The target is a bacterial polymerase beta nucleotidyltransferase domain-containing protein: MVHVEASGGLMSQLTAEQLEAARQYHRERDAKRRAEREAYRQEWLDQARTAIRQLAPGFPALRRAWLFGSIVQPGRFRRDSDIDIAVECPDLEQESAFWQAMERELRRNVDVRPYVGAIVQAVAWYGEIVYEREDAHSSQQRRKIKP

The starting design is a 94-residue minibinder: MREFSRRFNPRSLRPLAEGYREARRGRRSSAEEYRRLLEALPEEDRAALLELAARMLARGELPPARGFDEMSDEQVDNLMRAAEILYERSAAEQ

The two are predicted to dock like this:
């Protein structure tokens, strides 16, 4: 007499194999979510680099620009994150105008910060130089070349 | 400029900077709230910020303003950006 045992009894308790399969599924799902977040960060990092390089030359007092904060930190950049930019720009109006131009270009919140105080340390920790105006010692007579 | 930054007590700029940062985090259109923050400042600080606005306008980008209510929403937003920058520069120099 062969009993046909339905798998219903096994469905009321998790075996070691079922628990390990669930752990593997969760590990794979978590790895996928991390990869998607990193791809999102890299995409916006590239867009921010491009925007800075396109816009910064139009602001003569803007000497240097860095990306810093979550956009340059793996795993930290989210859809609601601001894009943090540090600038060495002595002219207040040009810094403000650059900030406005960057938000218009990227169509999301950007925080343009002066490169002073705690911002210098934040940039040193995880900052990425993106734009540096040509050295005045070797090229002060050069004019900007339009593409 | 450093000279103009010394006309402002960082305490006077802090409510502006904090209100601007809060509105931006909330993704709010907030020009009316910005006007209220500016009007809440002591008279001396309001006068100094109107002078800053006039200097920004003298470069041909914005019309002259006689008061914050006569500024466009864009002009008010730009003034708040400048105030935020001044606040950070002033705080870093302490």
């Amino acid at each position: 007499m062969v009993h046909v045992e339905a798998s219903g009894g096994l469905m009321s308790q998790l075996t070691a194999e079922q628990l390990e399969a669930a752990r593997q599924y969760h590990r794979e799902r978590d790895a996928k979510r991390r990869a998607e977040r990193e791809a999102y960060r890299q995409e916006w990092l590239d867009q921010a680099r491009t925007a800075i390089r396109q816009l910064a030359p139009g602001f003569p007092a803007l000497r240097r620009a860095w990306l810093f904060g979550s956009i340059v930190q793996p795993g930290r950049f989210r859809r609601d994150s601001d894009i943090d930019i540090a600038v060495e720009c002595p002219d207040l109006e040009q810094e403000s105008a650059f900030w406005q131009a960057m938000e218009r270009e990227l169509r999301r919140n950007v925080d343009v910060r002066p490169y002073v105080g705690a911002i210098v340390q934040a940039v040193a920790w995880y900052g990425e130089i993106v734009y540096e105006r040509e050295d005045a010692h070797s090229s002060q007579q050069r004019r900007k070349i339009k593409p | 400029m450093r000279e103009f930054s010394r006309r402002f007590n960082p305490r006077s700029l802090r409510p502006l900077a904090e209100g601007y940062r809060e509105a931006r985090r909330g993704r709010r259109s907030s020009a009316e709230e910005y006007r209220r923050l500016l009007e809440a400042l002591p008279e001396e600080d309001r006068a100094a910020l109107l002078e800053l606005a006039a200097r920004m306008l003298a470069r041909g980008e914005l019309p002259p303003a006689r008061g914050f209510d006569e500024m466009s929403d864009e002009q008010v937003d730009n003034l708040m950006r400048a105030a935020e920058i001044l606040y950070e520069r002033s705080a870093a120099e302490q």

The site centres on a target helix that presents hydrophobic Leu92 and Trp99 among the acidic Glu93, Glu95 and Glu103. Nearby strand and loop residues include Val110, Arg113 and Pro114. The binder meets this surface mainly with helix 5, supported by helices 2 and 4. All structures and binding outcomes here come from computation, and none has been measured.

Each candidate is built on the current lead, initially the starting design, and compared with it.

## Candidate 1: positions 24 and 27

R24F with R27Q is predicted to diminish binding sharply. In the lead, binder Arg24 forms salt bridges with target Glu103 and Asp111, while binder Arg27, in a loop, hydrogen-bonds to the backbone of target Asp80. The candidate cannot be placed reliably, but phenylalanine's lack of charge is a plausible cause.

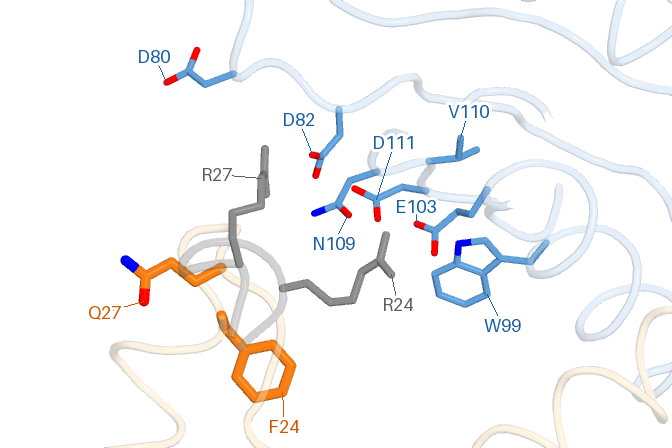
R24F and R27Q overlaid on the lead's pose, with old side chains gray, new ones orange and target residues, including Asp80, Glu103 and Asp111, blue. Each close-up shows one of several predicted models, with close polar atoms joined by dashes; the text counts only contacts that most of the models share.

## Candidate 2: positions 86 and 89

Predicted affinity decreases steeply with L86I and R89I. On helix 5, Leu86 rests against target Leu92, and Arg89 pairs with target Glu95 while hydrogen-bonding to the target backbone at Cys89 and Pro90. Isoleucine cannot supply those polar interactions, which may be why no dependable complex emerges.

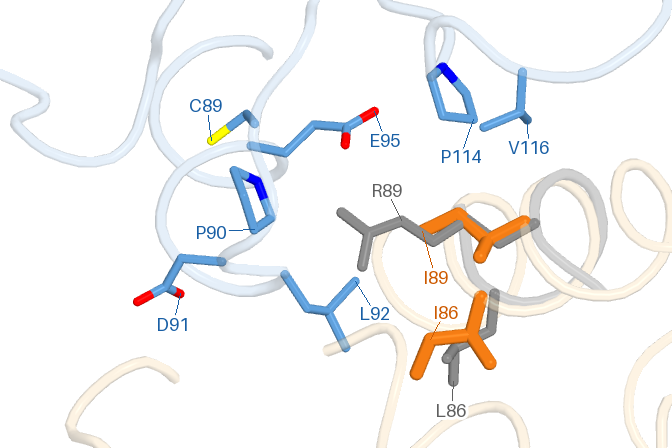
L86I and R89I on the lead's pose, beside target Cys89, Pro90, Leu92 and Glu95.

## Candidate 3: positions 74 and 81

E74T and R81A bring a large decrease in predicted affinity. Binder Glu74 pairs with target Arg104, and binder Arg81 lies across target Trp99 and Gln100 to reach Glu103. The new arrangement is uncertain, though short, neutral side chains would forfeit these salt bridges.

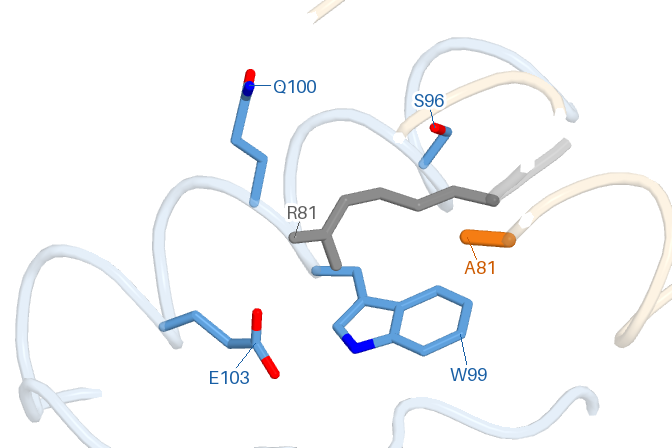
R81A on the lead's pose, near target Trp99, Gln100 and Glu103.

## Candidate 4: positions 55 and 82

Together, R55Y and A82L are predicted to diminish binding greatly. Arg55, on binder helix 4, only grazes target Glu93, whereas binder Ala82 sits against target Leu92. Leucine may crowd that spot, but there is no trustworthy structure to confirm it.

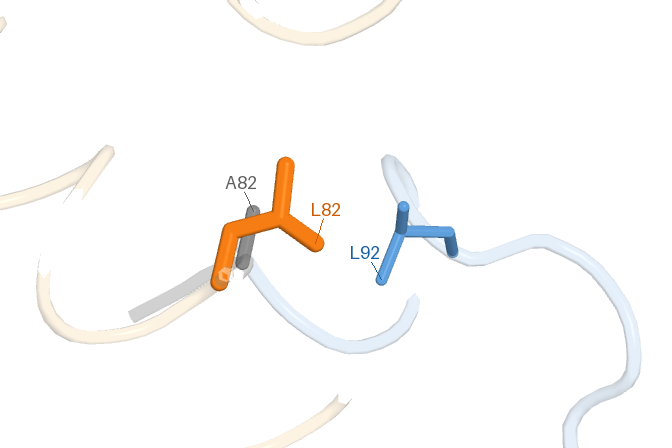
A82L on the lead's pose, next to target Leu92.

## Candidate 5: positions 89 and 92

With R89N and A92G, predicted affinity decreases markedly, and the binder's placement becomes unclear. Asparagine lacks arginine's reach and charge toward target Glu95. Glycine removes the methyl group that meets target Val116 and may also loosen helix 5.

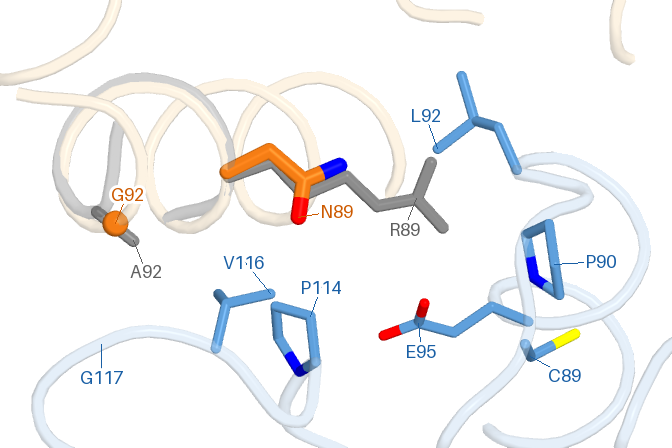
R89N and A92G on the lead's pose, with target Glu95, Pro114 and Val116.

## Candidate 6: positions 24 and 81

The swaps R24K and R81K are predicted to boost binding, and both enter the current lead. On helix 2, Lys24 keeps the salt bridge to target Glu103 and the hydrogen bond to the Val110 backbone, though in this model it gives up target Trp99 and Asp111. Binder Lys81 preserves arginine's contacts with target Trp99, Gln100 and Glu103.

Nearby, binder Asn78 moves its hydrogen bond from target Gln100 to Ser96, while resting against Gln100. Lysine may allow a better fit while retaining the charge, but neither swap can be credited alone.

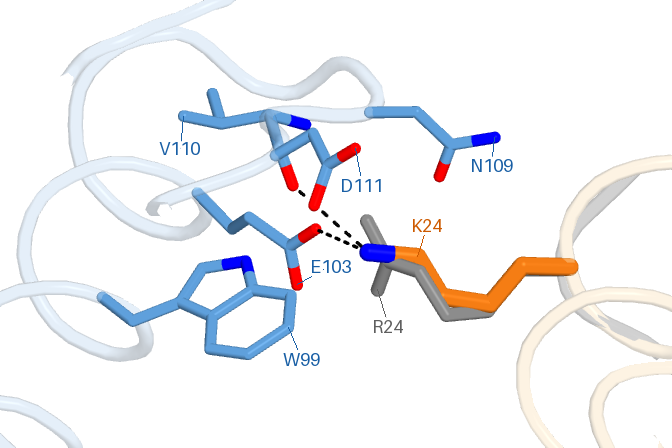
R24K among target Trp99, Glu103, Asn109, Val110 and Asp111.

## Candidate 7: positions 81 and 89

K81Y plus R89N is predicted to diminish binding severely. The swaps remove the positive partners of target Glu103 and Glu95, respectively. No convincing complex is found, and a poorer match to the acidic helix is the likely reason.

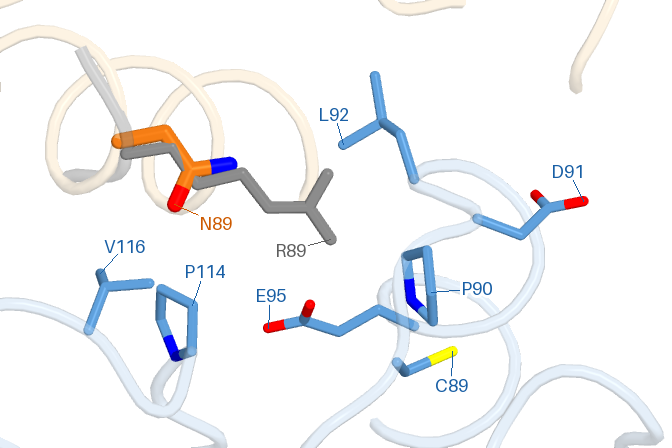
R89N on the lead's pose, near target Cys89, Leu92, Glu95 and Pro114.

## Candidate 8: positions 82 and 89

A large decrease in predicted affinity follows A82K and R89Y. Lysine puts a long, charged side chain where alanine meets hydrophobic target Leu92, and tyrosine cannot form arginine's salt bridge with target Glu95. Either could be responsible, and the new contacts remain unresolved.

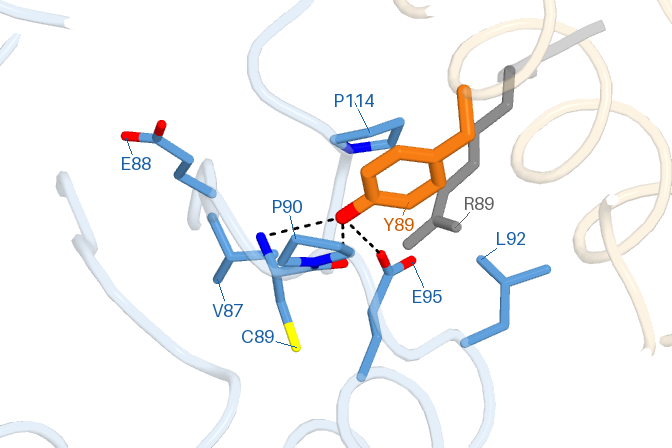
R89Y with target Cys89, Pro90, Leu92, Glu95 and Pro114.

## Candidate 9: positions 81 and 85

K81Y and I85Y are predicted to diminish binding substantially. Binder Ile85 nestles among target Leu92, Glu95, Ser96 and Trp99, where tyrosine may be too bulky. Replacing binder Lys81 also removes a charge partner for target Glu103. The candidate has no well-defined position on the target.

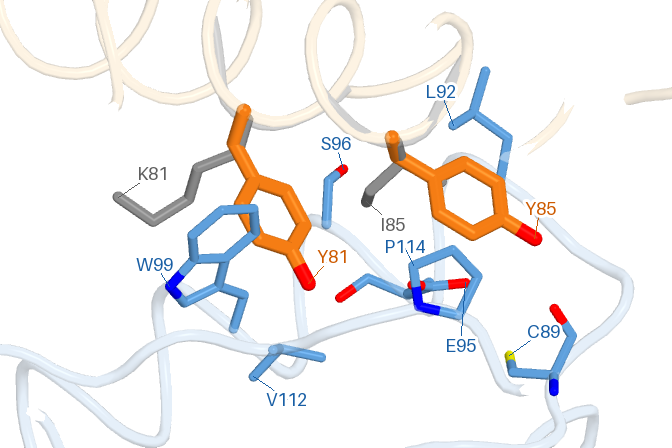
K81Y and I85Y on the lead's pose, facing target Leu92, Glu95, Ser96 and Trp99.

## Candidate 10: positions 1 and 89

For M1I with R89L, predicted affinity decreases sharply. Met1, at the binder's N terminus, has no lasting target contact, while binder Arg89 engages target Glu95 and the Cys89 backbone. Leucine's side chain offers neither charge nor hydrogen bonds, a reasonable explanation even though the new geometry is unreliable.

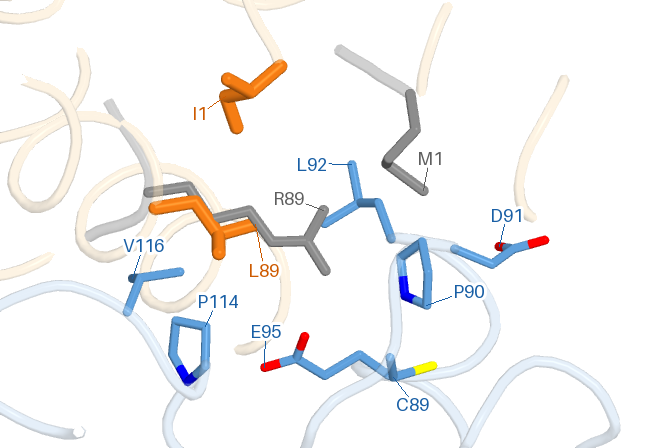
M1I and R89L on the lead's pose, around target Cys89, Pro90, Leu92 and Glu95.

## Candidate 11: positions 1 and 88

For M1I with E88W, predicted affinity increases, and the pair is carried forward. Unlike methionine, binder Ile1 settles against target Pro90, Asp91 and Leu92. Binder Trp88 loses glutamate's salt bridge to target Arg113, but still covers Arg113 and Pro114 and extends to Ile119.

Binder Glu84 now pairs with target Arg113, while binder Arg89 loses its hydrogen bond to target Pro90. Added hydrophobic burial plausibly explains the gain, with either swap contributing. Because M1I is tolerated here, R89L looks the likelier problem in candidate 10.

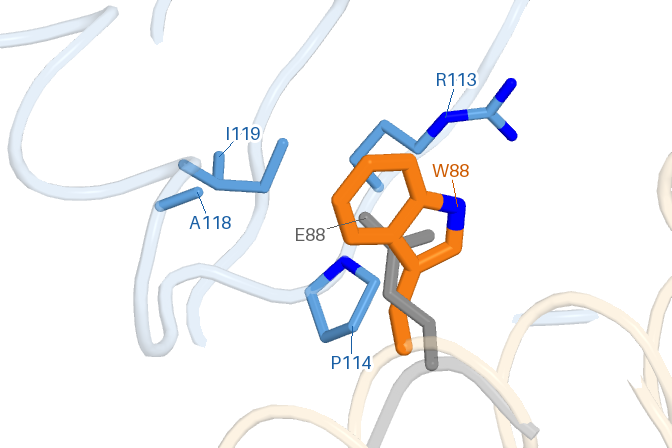
E88W beside target Arg113, Pro114, Ala118 and Ile119.

## Candidate 12: positions 24 and 84

K24P and E84K are predicted to diminish binding greatly. Binder Pro24 loses lysine's links to target Glu103, Asp111 and Val110, and binder Tyr20 parts from target Trp99, suggesting that proline disturbs helix 2. Binder Lys84 still touches Trp99 but cannot pair with target Arg113, and binder Trp88 trades target Ile119 for Trp99.

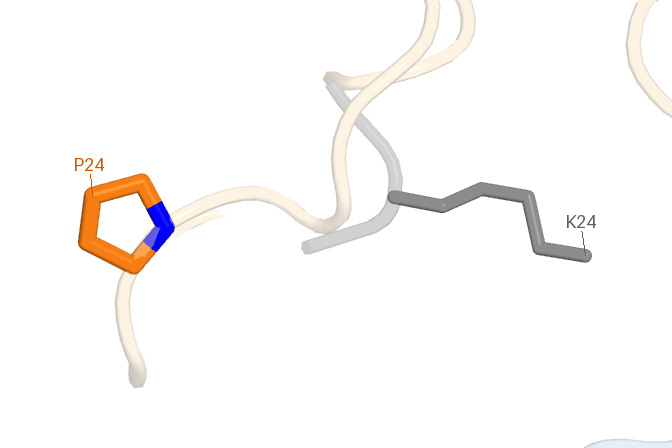
K24P with the old binder overlaid on the new pose and no target residue near enough to draw.

## Candidate 13: positions 74 and 85

Predicted affinity decreases steeply with E74G and I85V. Glycine cannot keep the salt bridge to target Arg104, and valine offers less surface to target Leu92 and Trp99. With no credible complex to inspect, underfilling at binder position 85 remains only a possibility.

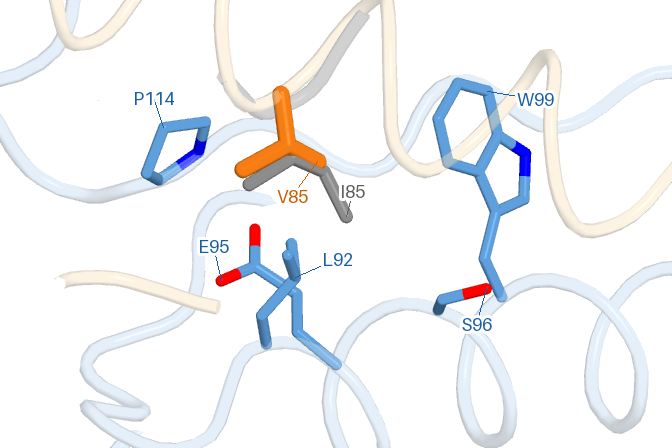
I85V on the lead's pose, among target Leu92, Glu95, Ser96 and Trp99.

## Candidate 14: positions 78 and 82

Combining N78K and A82T is predicted to diminish binding severely, leaving the docking in doubt. Lysine may be too long to reproduce asparagine's hydrogen bond to target Ser96. Threonine adds a branched, polar group beside target Leu92 and suits a helix less well than alanine.

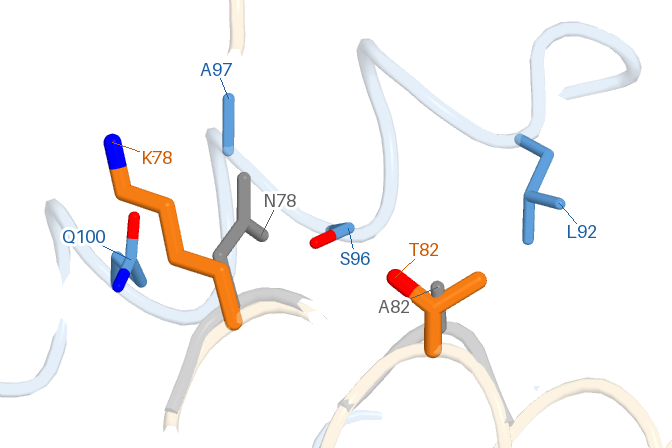
N78K and A82T on the lead's pose, near target Leu92, Ser96 and Gln100.

## Candidate 15: positions 2 and 60

R2L and G60R are predicted to boost binding, so this candidate becomes the current lead. Binder position 2 makes no persistent target contact before or after. On helix 4, Arg60 forms a salt bridge with target Glu93 where glycine has no regular partner, and neighbouring Arg59 regains its pairing with target Asp91. The contacts point to better charge matching, although G60R is not tested alone.

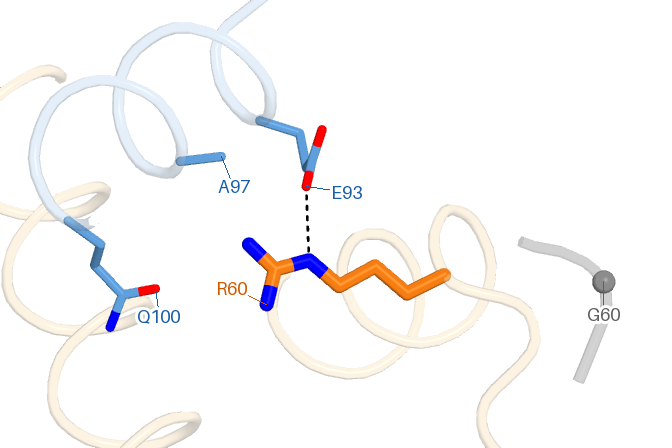
G60R near target Glu93, Ala97 and Gln100, with the old binder overlaid on the new pose.

## The resulting design and its lessons

Candidate 15 is the best overall. It carries M1I, R2L, R24K, G60R, R81K and E88W, has a confidently modelled interface, and shows a large increase in predicted affinity over the start.

Its sequence is: ILEFSRRFNPRSLRPLAEGYREAKRGRRSSAEEYRRLLEALPEEDRAALLELAARMLARRELPPARGFDEMSDEQVDNLMKAAEILYWRSAAEQ

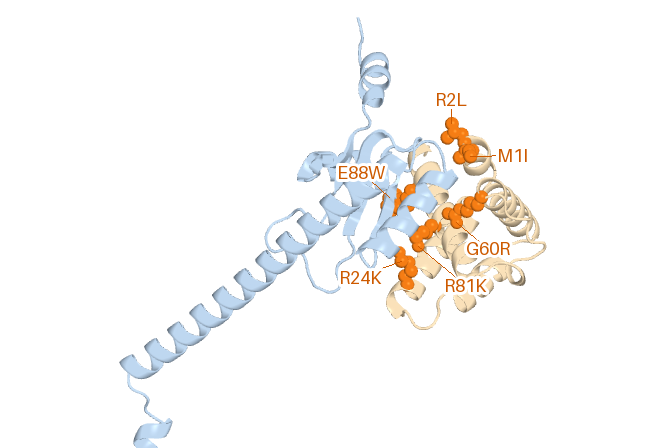
The whole final complex, with the target pale blue, the binder pale orange and side chains that differ from the start as orange spheres.

Since the swaps come in pairs, preferences at single positions are inferences. The predictions favor a close hydrophobic fit around target Leu92 and Trp99, with binder Ile85 between them and a small Ala82 alongside. Binder Ile1, Leu52 and Leu86 add cover on Leu92, Tyr20 does so on Trp99, and aromatic Trp88 lies over target Arg113 and Pro114.

Around this core, they favor positive binder residues facing the target's acids: Lys24 and Lys81 for Glu103, Arg59 for Asp91, Arg60 for Glu93, and Arg89 for Glu95. Every candidate that replaces Arg89 fares far worse. Binder Glu74 and Asn78 complete the pattern by meeting target Arg104 and Ser96.

The predictions disfavor neutralizing these charges, enlarging binder position 82, resizing position 85, or introducing proline or glycine into the contacting helices.